Designing a Minibinder for a Rhizobium RelE/ParE Family Toxin

How does a small protein grip a surface that mixes greasy side chains, charged groups and exposed backbone? Covering nonpolar atoms is favorable, but every polar group stripped of water needs a new partner. This is the problem posed by our site on a type II toxin-antitoxin system RelE/ParE family toxin from an unclassified Rhizobium. All structures and changes in binding described here are computed, not measured.

The target sequence is: MGYTLRPQAERDIIEAVKYIADHNPVAARRLRIDLLETMRRLGDMPMLGRHRDGTAEDLRSFPEGSYLIFYRVVKDGVAIIRVLHAARDWSNAMREPRY

The starting binder, a helical protein of 94 residues, is: FKSRLMGKVYEQLLKSGKKYGKTPAQIDAVNNDGNDAIVKAKNPDEFLEGLIKGLKEFKAKHGEMAQVVDELLKFLKSPEFQKAYQEARREAAQ

In silico complex, binder last:
């Protein structure tokens, strides 16, 4: 696979799936499958997501469902940094240590 | 479906950008616009509608990219893209 998950991104996915699963387990499973499939595709095609200006990092994102997958391009694929709800103010979440 | 459809669009963007001698930054600007245009799409129909609208708006603002954008708009009608698009539509209907 051409991607790695940072520990926080792993937690983000677990939280997103768990949040949905209590009332819609079919949708939660679908979200998990879709996120993994998209992360695999980003590993194969690292420039697919949009560049994110205004950070000290070379960060990109790609939308999946109601979430944005934030990642960096690395030598042989991508490193998945965060998976955050698209309506959330991800700028604060990426900048501030605790929210 | 977003990553599958955008993957095909991105491949065409690279081809058209190279054909018309566009820089990596110019290509990235079109890709950023495409990514933004599909964020809220809930299904393949909304994906296509949003992408077409975003591309037309980008072209109006960035005339130097008109040839690339026009080829992308034409690609969205091509058999290759339409096959993937209709497959995504069938999957969404399940």
């Amino acid at each position: 696979m051409g991607y790695t998950l940072r520990p926080q991104a792993e937690r983000d996915i677990i939280e997103a799936v768990k949040y949905i699963a209590d009332h819609n387990p079919v949708a939660a499973r679908r979200l998990r499958i879709d996120l993994l499939e998209t992360m695999r595709r980003l590993g194969d095609m690292p420039m697919l997501g949009r560049h994110r200006d205004g950070t000290a990092e070379d960060l990109r994102s790609f939308p999946e469902g109601s979430y944005l997958i934030f990642y960096r391009v690395v030598k042989d694929g991508v490193a998945i940094i965060r998976v955050l709800h698209a309506a959330r103010d991800w700028s604060n979440a990426m900048r501030e240590p605790r929210y | 479906f977003k990553s599958r459809l955008m993957g095909k669009v991105y491949e065409q963007l690279l081809k058209s950008g190279k054909k018309y001698g566009k820089t990596p930054a110019q290509i990235d600007a079109v890709n950023n616009d495409g990514n933004d245009a599909i964020v809220k799409a809930k299904n393949p129909d909304e994906f296509l509608e949003g992408l077409i609208k975003g591309l037309k708006e980008f072209k109006a603002k960035h005339g130097e990219m008109a040839q690339v954008v026009d080829e992308l708009l034409k690609f969205l009608k091509s058999p290759e893209f339409q096959k993937a698009y209709q497959e995504a539509r069938r999957e969404a209907a399940q």

The binder's first helix lies against target Thr38, Arg41, Met45, Leu48 and Phe62. Its second follows the target loop from Met47 to His51 and reaches Arg60 and Pro63. Each trial makes substitutions in the parent sequence, meaning the best design so far. Substituted residues always belong to the binder.

Trial 1 makes Asp28 to Glu and Lys42 to Gln, a set predicted to outperform the parent sequence. In the second helix, the longer Glu28 keeps the salt bridge to target Arg60. In the following loop, Gln42 grazes target Ser66, where lysine had no steady partner. The backbone of binder Phe1 also gains a hydrogen bond to target Glu64. Either substitution could be responsible, and both are carried forward.

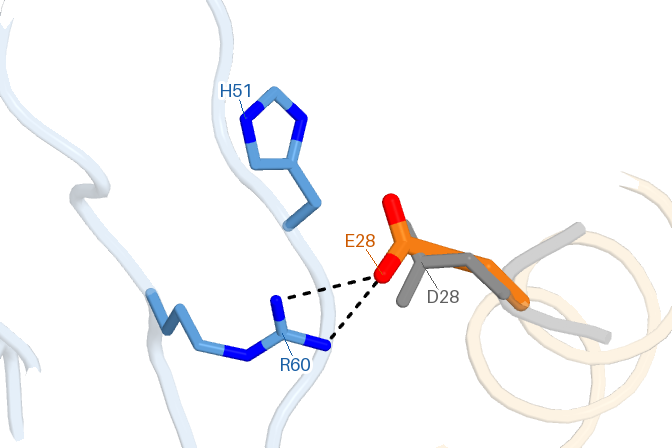
Asp28 to Glu beside target His51 and Arg60, with the old side chain gray, the new one orange and target residues blue. These views use one predicted model apiece and draw its polar contacts as dashes; the text goes by what most predictions agree on, which may be fewer bonds.

In trial 2, the binding prediction for Glu71 to Asp with Lys77 to Glu is essentially no change. Both sit in the fourth helix and make no lasting target contact before or after, which probably explains why even a charge reversal is tolerated. The parent stays.

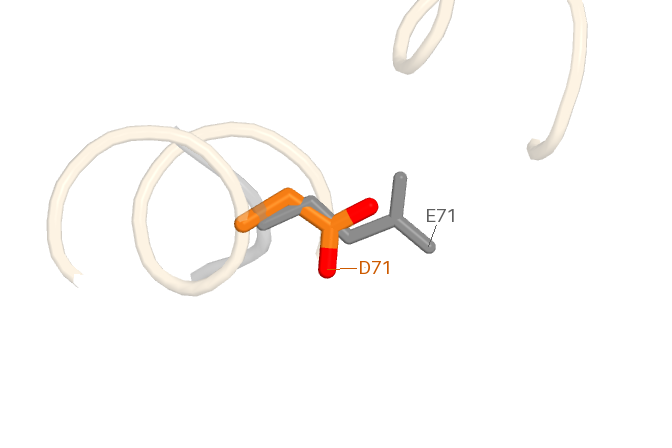
Glu71 to Asp, with no target residue near enough to draw.

In trial 3, Arg4 to Tyr with Asp36 to Leu is expected to weaken binding greatly. Tyr4, in the first helix, still lies against target Arg41 and removes a close pairing of positive charges. Leu36, in the second, still touches target Arg50 but cannot form aspartate's salt bridge, and the bond from binder Phe1 to target Glu64 disappears. Losing the charge partner for Arg50 may outweigh any relief of repulsion.

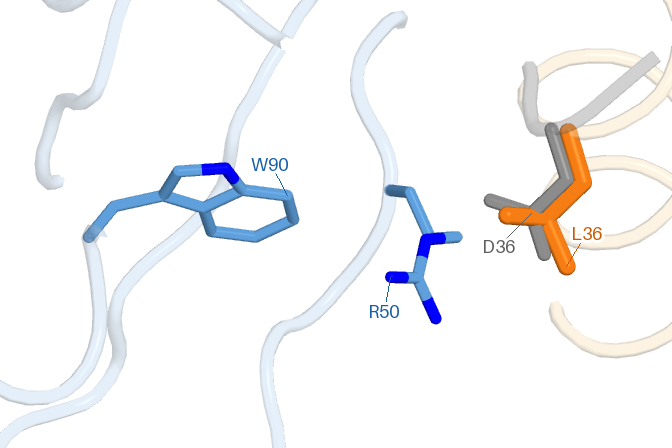
Asp36 to Leu with target Arg50 and Trp90.

Carrying Lys2 to Asn and Ser3 to Leu in trial 4, the binder is predicted to bind far worse than the parent. At the start of the first helix, Lys2 lies along target Phe62, Pro63 and Glu64 and hydrogen bonds to the Gly65 backbone. The shorter asparagine keeps Phe62 and bonds to the Pro63 backbone instead. Leu3 reaches more nonpolar surface, at target Leu42 and Leu48, but gives up serine's hydrogen bonds to Thr38 and Arg41. Binder Tyr10 and Glu11 also leave target Met45, suggesting that the helix shifts.

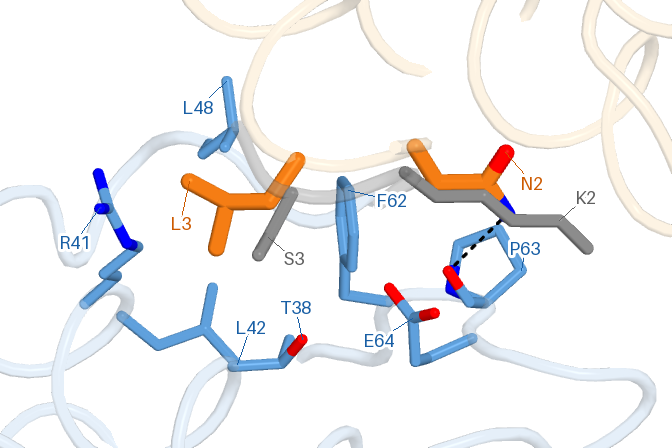
Ser3 to Leu and Lys2 to Asn among target Thr38, Arg41, Leu42, Leu48, Phe62, Pro63 and Glu64.

With Lys2 to His and Asn35 to Tyr in place, the trial 5 binder is predicted to fall far short of the parent. The complex cannot be modelled reliably, so only the old contacts can guide us. Asn35, in the second helix, hydrogen bonds to the backbone of target Leu48 and Arg50 while nestling against Gly49 and Phe62. A bulky ring plausibly cannot fit there, although replacing Lys2 may also contribute.

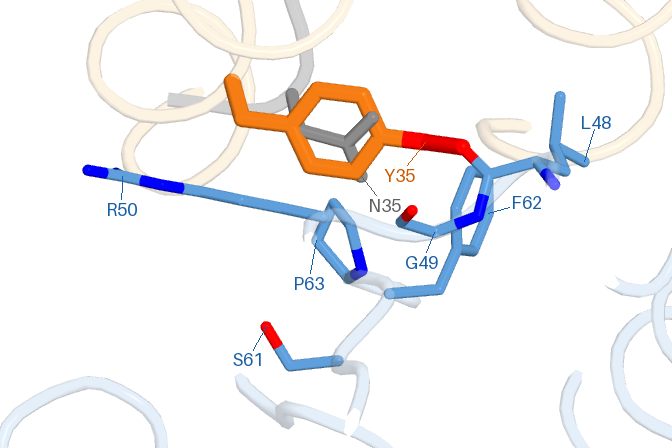
Asn35 to Tyr near target Leu48, Gly49, Arg50, Phe62 and Pro63.

For the trial 6 variant, Asp36 to Gln with Ala41 to Asn, predicted affinity falls steeply. Gln36 stays against target Arg50 without a salt bridge, and Asn41, in the loop, loses alanine's light touch on target Gly65. Hydrogen bonds from binder Phe1, Lys2 and Asn31 are lost too. Variants with a greasy or a polar neutral residue at 36 have now both done poorly, which suggests that the charge matters.

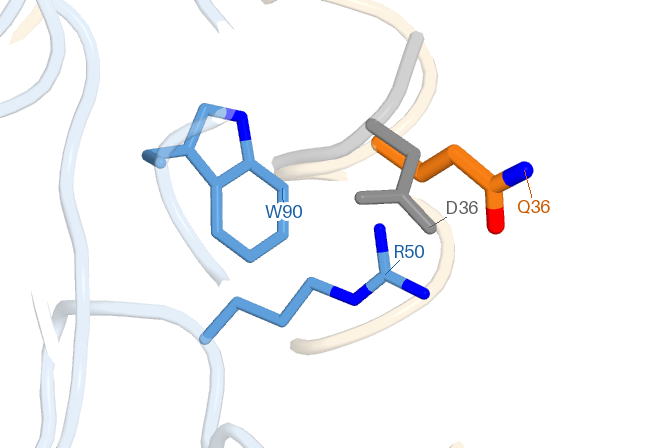
Asp36 to Gln with target Arg50 and Trp90.

Trial 7 makes Gly7 to Lys and Asn35 to Ile, a set predicted to underperform the parent. Lys7, in the first helix, rests on target Met45, which glycine only brushes. Ile35 adds contact with target Pro63, but its side chain cannot hydrogen bond to the loop backbone, and binder Asn31 loses its bonds to target Met47 and Gly49. The extra packing seems not to repay these losses.

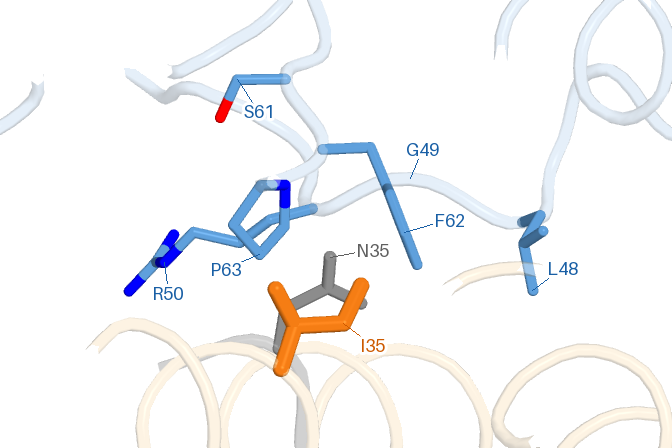
Asn35 to Ile near target Leu48, Gly49, Arg50, Phe62 and Pro63.

In trial 8, the binding prediction for Ile38 to Ala with Ala41 to Ile is a loss. Ile38, late in the second helix, covers the ring of target Pro63, which alanine scarcely reaches. Ile41 finds no steady partner, so the added bulk does not replace the nonpolar contact removed.

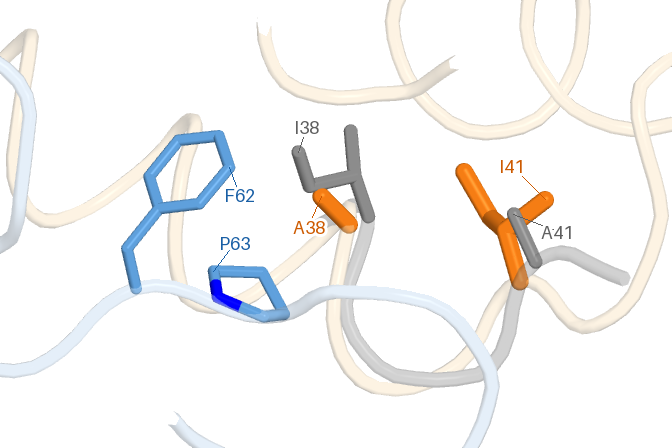
Ile38 to Ala and Ala41 to Ile near target Phe62 and Pro63.

In trial 9, Lys2 to Gly with Arg4 to Met is expected to weaken binding sharply. Of lysine's contacts, glycine keeps only a faint one with target Phe62, and it may also loosen the helix. Met4 remains against target Arg41 without the like charge. Binder Ile38 gains contact with target Phe62, but binder Phe1, Asn31 and Asn32 lose hydrogen bonds, so the disturbance appears to spread.

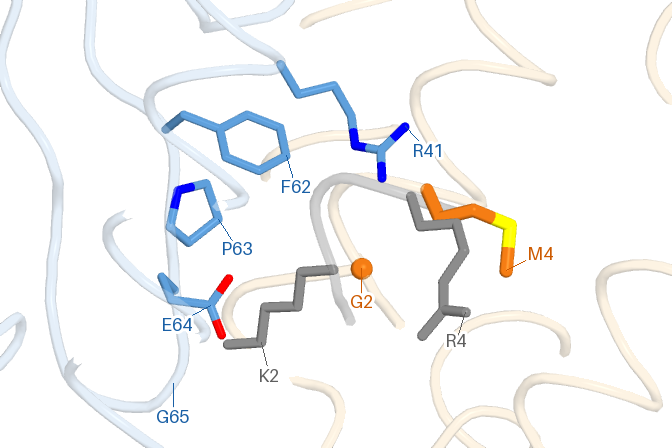
Lys2 to Gly and Arg4 to Met with target Arg41 and Phe62 through Gly65.

Carrying Asn31 to Leu and Asn32 to Glu in trial 10, the binder is predicted to bind much worse than the parent. No trustworthy bound arrangement emerges. In the parent's second helix, Asn31 bonds to the backbone of target Met47, Leu48 and Gly49, and Asn32 to that of His51. An amide both donates and accepts hydrogen bonds, whereas leucine's side chain does neither and glutamate's only accepts. The loop is probably left short of partners.

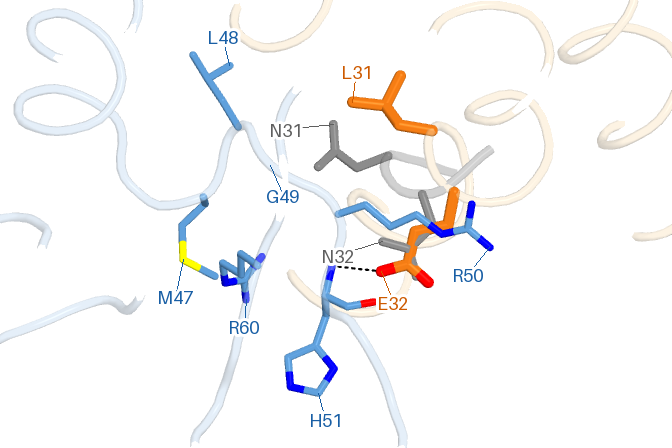
Asn31 to Leu and Asn32 to Glu along target Met47 through His51 and Arg60.

With Tyr10 to Leu and Gln94 to Phe in place, the trial 11 binder is predicted to underperform the parent badly. Leu10, in the first helix, meets the same target Met45, Met47 and Leu48 as tyrosine, although binder Glu11 loses Met45. Terminal residue 94 has no steady contact either way. A broad ring may cover the methionines better, but the contacts do not explain so large a drop.

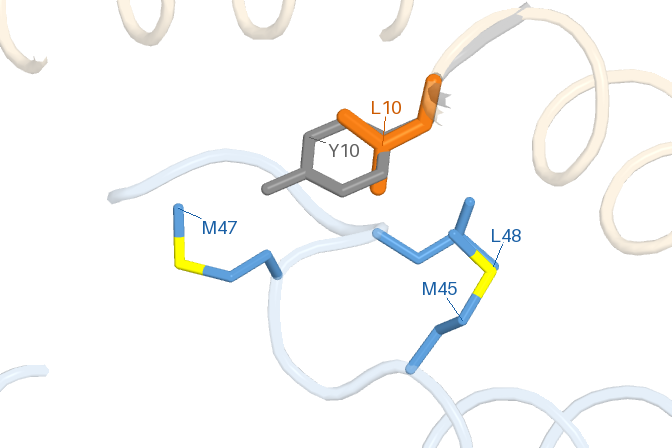
Tyr10 to Leu against target Met45, Met47 and Leu48.

For the trial 12 variant, Asn32 to Met with Asn35 to Val, predicted affinity falls a long way. The binding geometry is again too uncertain to read. Both substitutions replace amides that bond to the target loop's backbone with nonpolar groups, which likely removes the partners that loop needs.

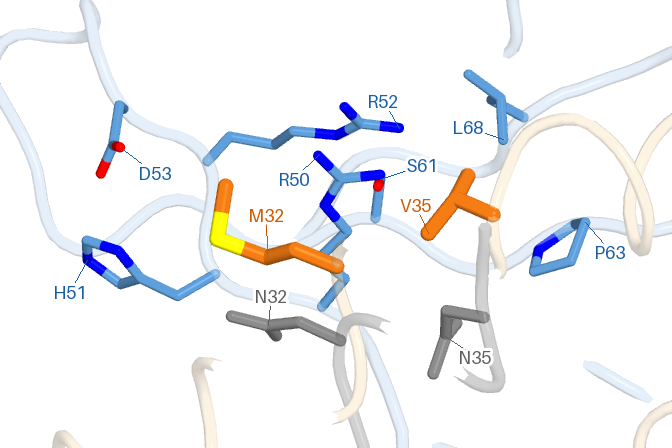
Asn35 to Val and Asn32 to Met near target Arg50, His51, Ser61 and Pro63.

Trial 13 makes Phe1 to Met and Glu87 to Gln, a set predicted to outperform the parent. Met1 only skims target Asp34 and Glu64, without the earlier backbone hydrogen bond, and residue 87 in the fifth helix has no steady contact. These contacts do not explain the gain. Both substitutions are carried forward, and in this new parent binder Arg4 forms a salt bridge with target Glu37 while Gln42 hydrogen bonds to target Ser66.

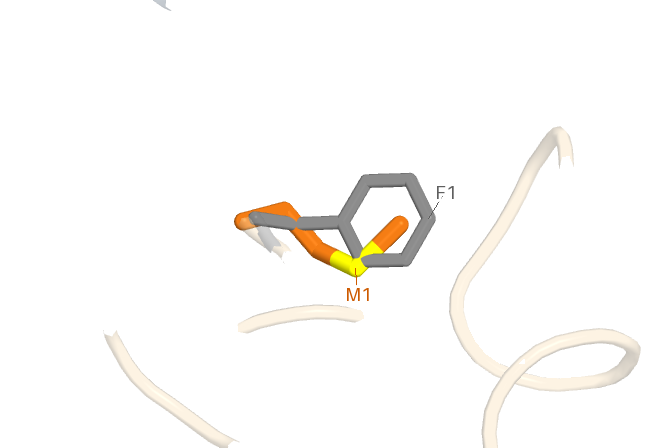
Phe1 to Met, with no target residue close enough to show.

In trial 14, the binding prediction for Met1 to Tyr with Arg4 to Gln is a large loss. Tyr1 has no steady hold on the target. Gln4 still touches target Arg41 but loses the salt bridge to Glu37. Arginine may therefore be useful here despite its positive neighbor.

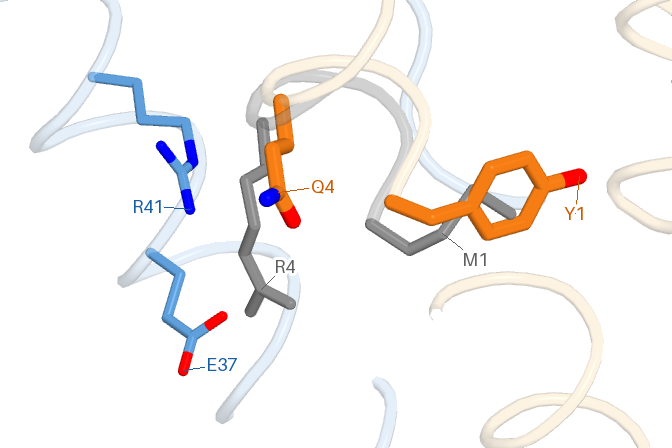
Arg4 to Gln and Met1 to Tyr with target Glu37 and Arg41.

In trial 15, Glu11 to Lys with Gly50 to Ala is expected to leave binding about unchanged. Lys11 lies against target Met45 as glutamate does, suggesting that this first-helix contact uses the side chain's carbon stem more than its charge. Binder residue 50, in the third helix, stays off the interface. Neither substitution is kept.

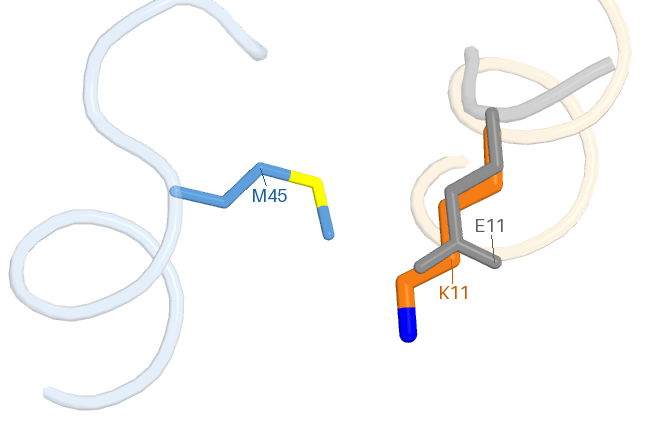
Glu11 to Lys beside target Met45.

Carrying Asn43 to Thr and Ile52 to Thr in trial 16, the binder is predicted to bind much like the parent, which is retained. These loop and third-helix positions have no steady target contact in either form.

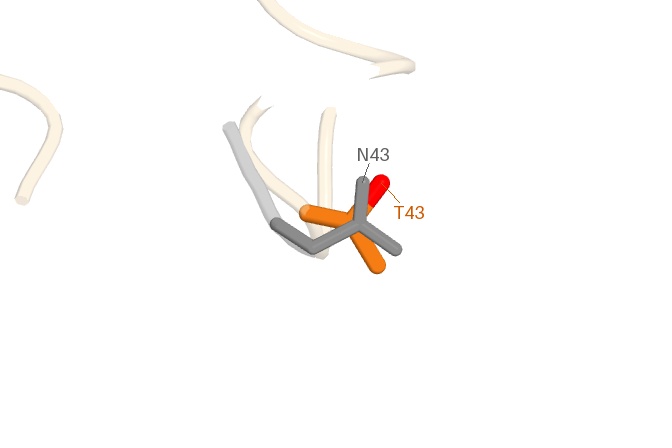
Asn43 to Thr, with no target residue within drawing range.

With Met1 to Phe and Gln42 to Lys in place, the trial 17 binder is predicted to underperform the parent. Both restore starting residues. Phe1 only brushes target Glu64, and Lys42 loses the hydrogen bond to target Ser66. The result supports the earlier substitutions as a pair without separating them.

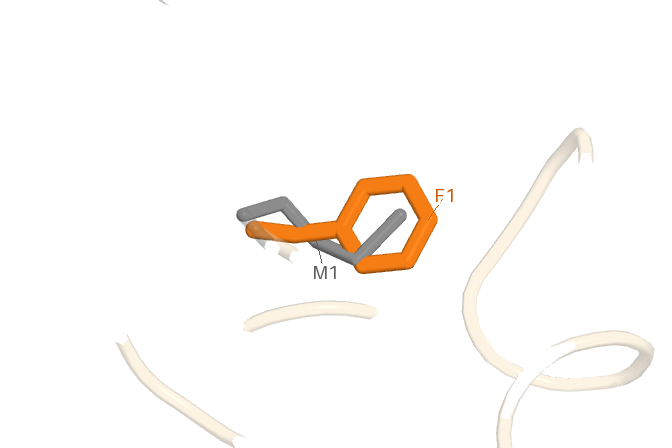
Met1 to Phe, with no target residue near enough to appear.

For the trial 18 variant, Lys2 to Met with Glu11 to Asp, predicted affinity falls heavily. Methionine is long but lacks lysine's amino group, and it loses target Phe62, Pro63 and Gly65. The shorter Asp11 hardly reaches target Met45. Binder Ser3, Tyr10 and Asn31 also lose contacts, though Ile38 gains target Phe62. Length alone seems insufficient at position 2.

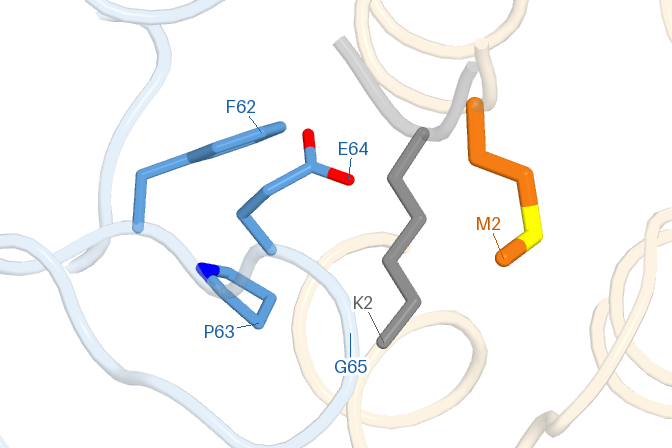
Lys2 to Met with target Phe62, Pro63, Glu64 and Gly65.

The best design is the one from trial 13, carrying Phe1 to Met, Asp28 to Glu, Lys42 to Gln and Glu87 to Gln. Its interface is modelled confidently, and it is predicted to bind far better than the start.

Its sequence is: MKSRLMGKVYEQLLKSGKKYGKTPAQIEAVNNDGNDAIVKAQNPDEFLEGLIKGLKEFKAKHGEMAQVVDELLKFLKSPEFQKAYQQARREAAQ

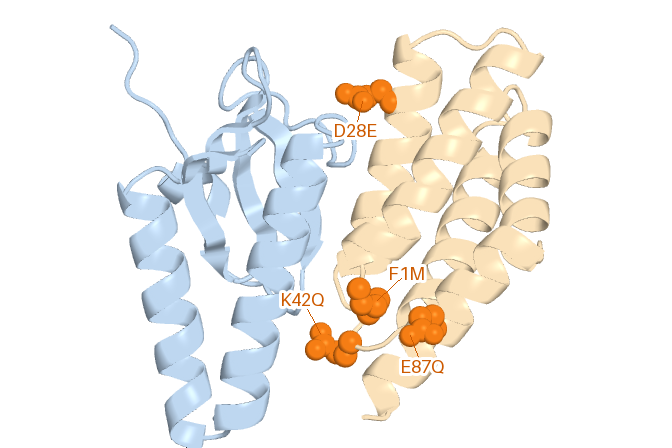
The final complex, with the target pale blue, the binder pale orange and side chains that differ from the start as orange spheres.

What does this target want? Because substitutions came in pairs, each single-position preference is an inference. The predictions favor asparagines at binder positions 31, 32 and 35 to satisfy the backbone of the target loop from Met47 to His51. Around them they favor matched charges: Glu28 for target Arg60, Asp36 for target Arg50 and Arg4 for target Glu37. Binder Lys2 supplies both a long stem for target Phe62 and Pro63 and a donor for Gly65, while small, polar Ser3 suits target Thr38 and Arg41.

Nonpolar surface is favored where the target offers it, with binder Tyr10 over target Met45, Met47 and Leu48, Met6 against Phe62, and Ile38 and Val39 on Pro63. At the edges, the predictions lean toward binder Met1, Gln42 and a long side chain of either charge at 11. They argue against neutralizing the salt bridges, trimming the nonpolar contacts and, most consistently, trading hydrogen-bonding side chains for greasy ones.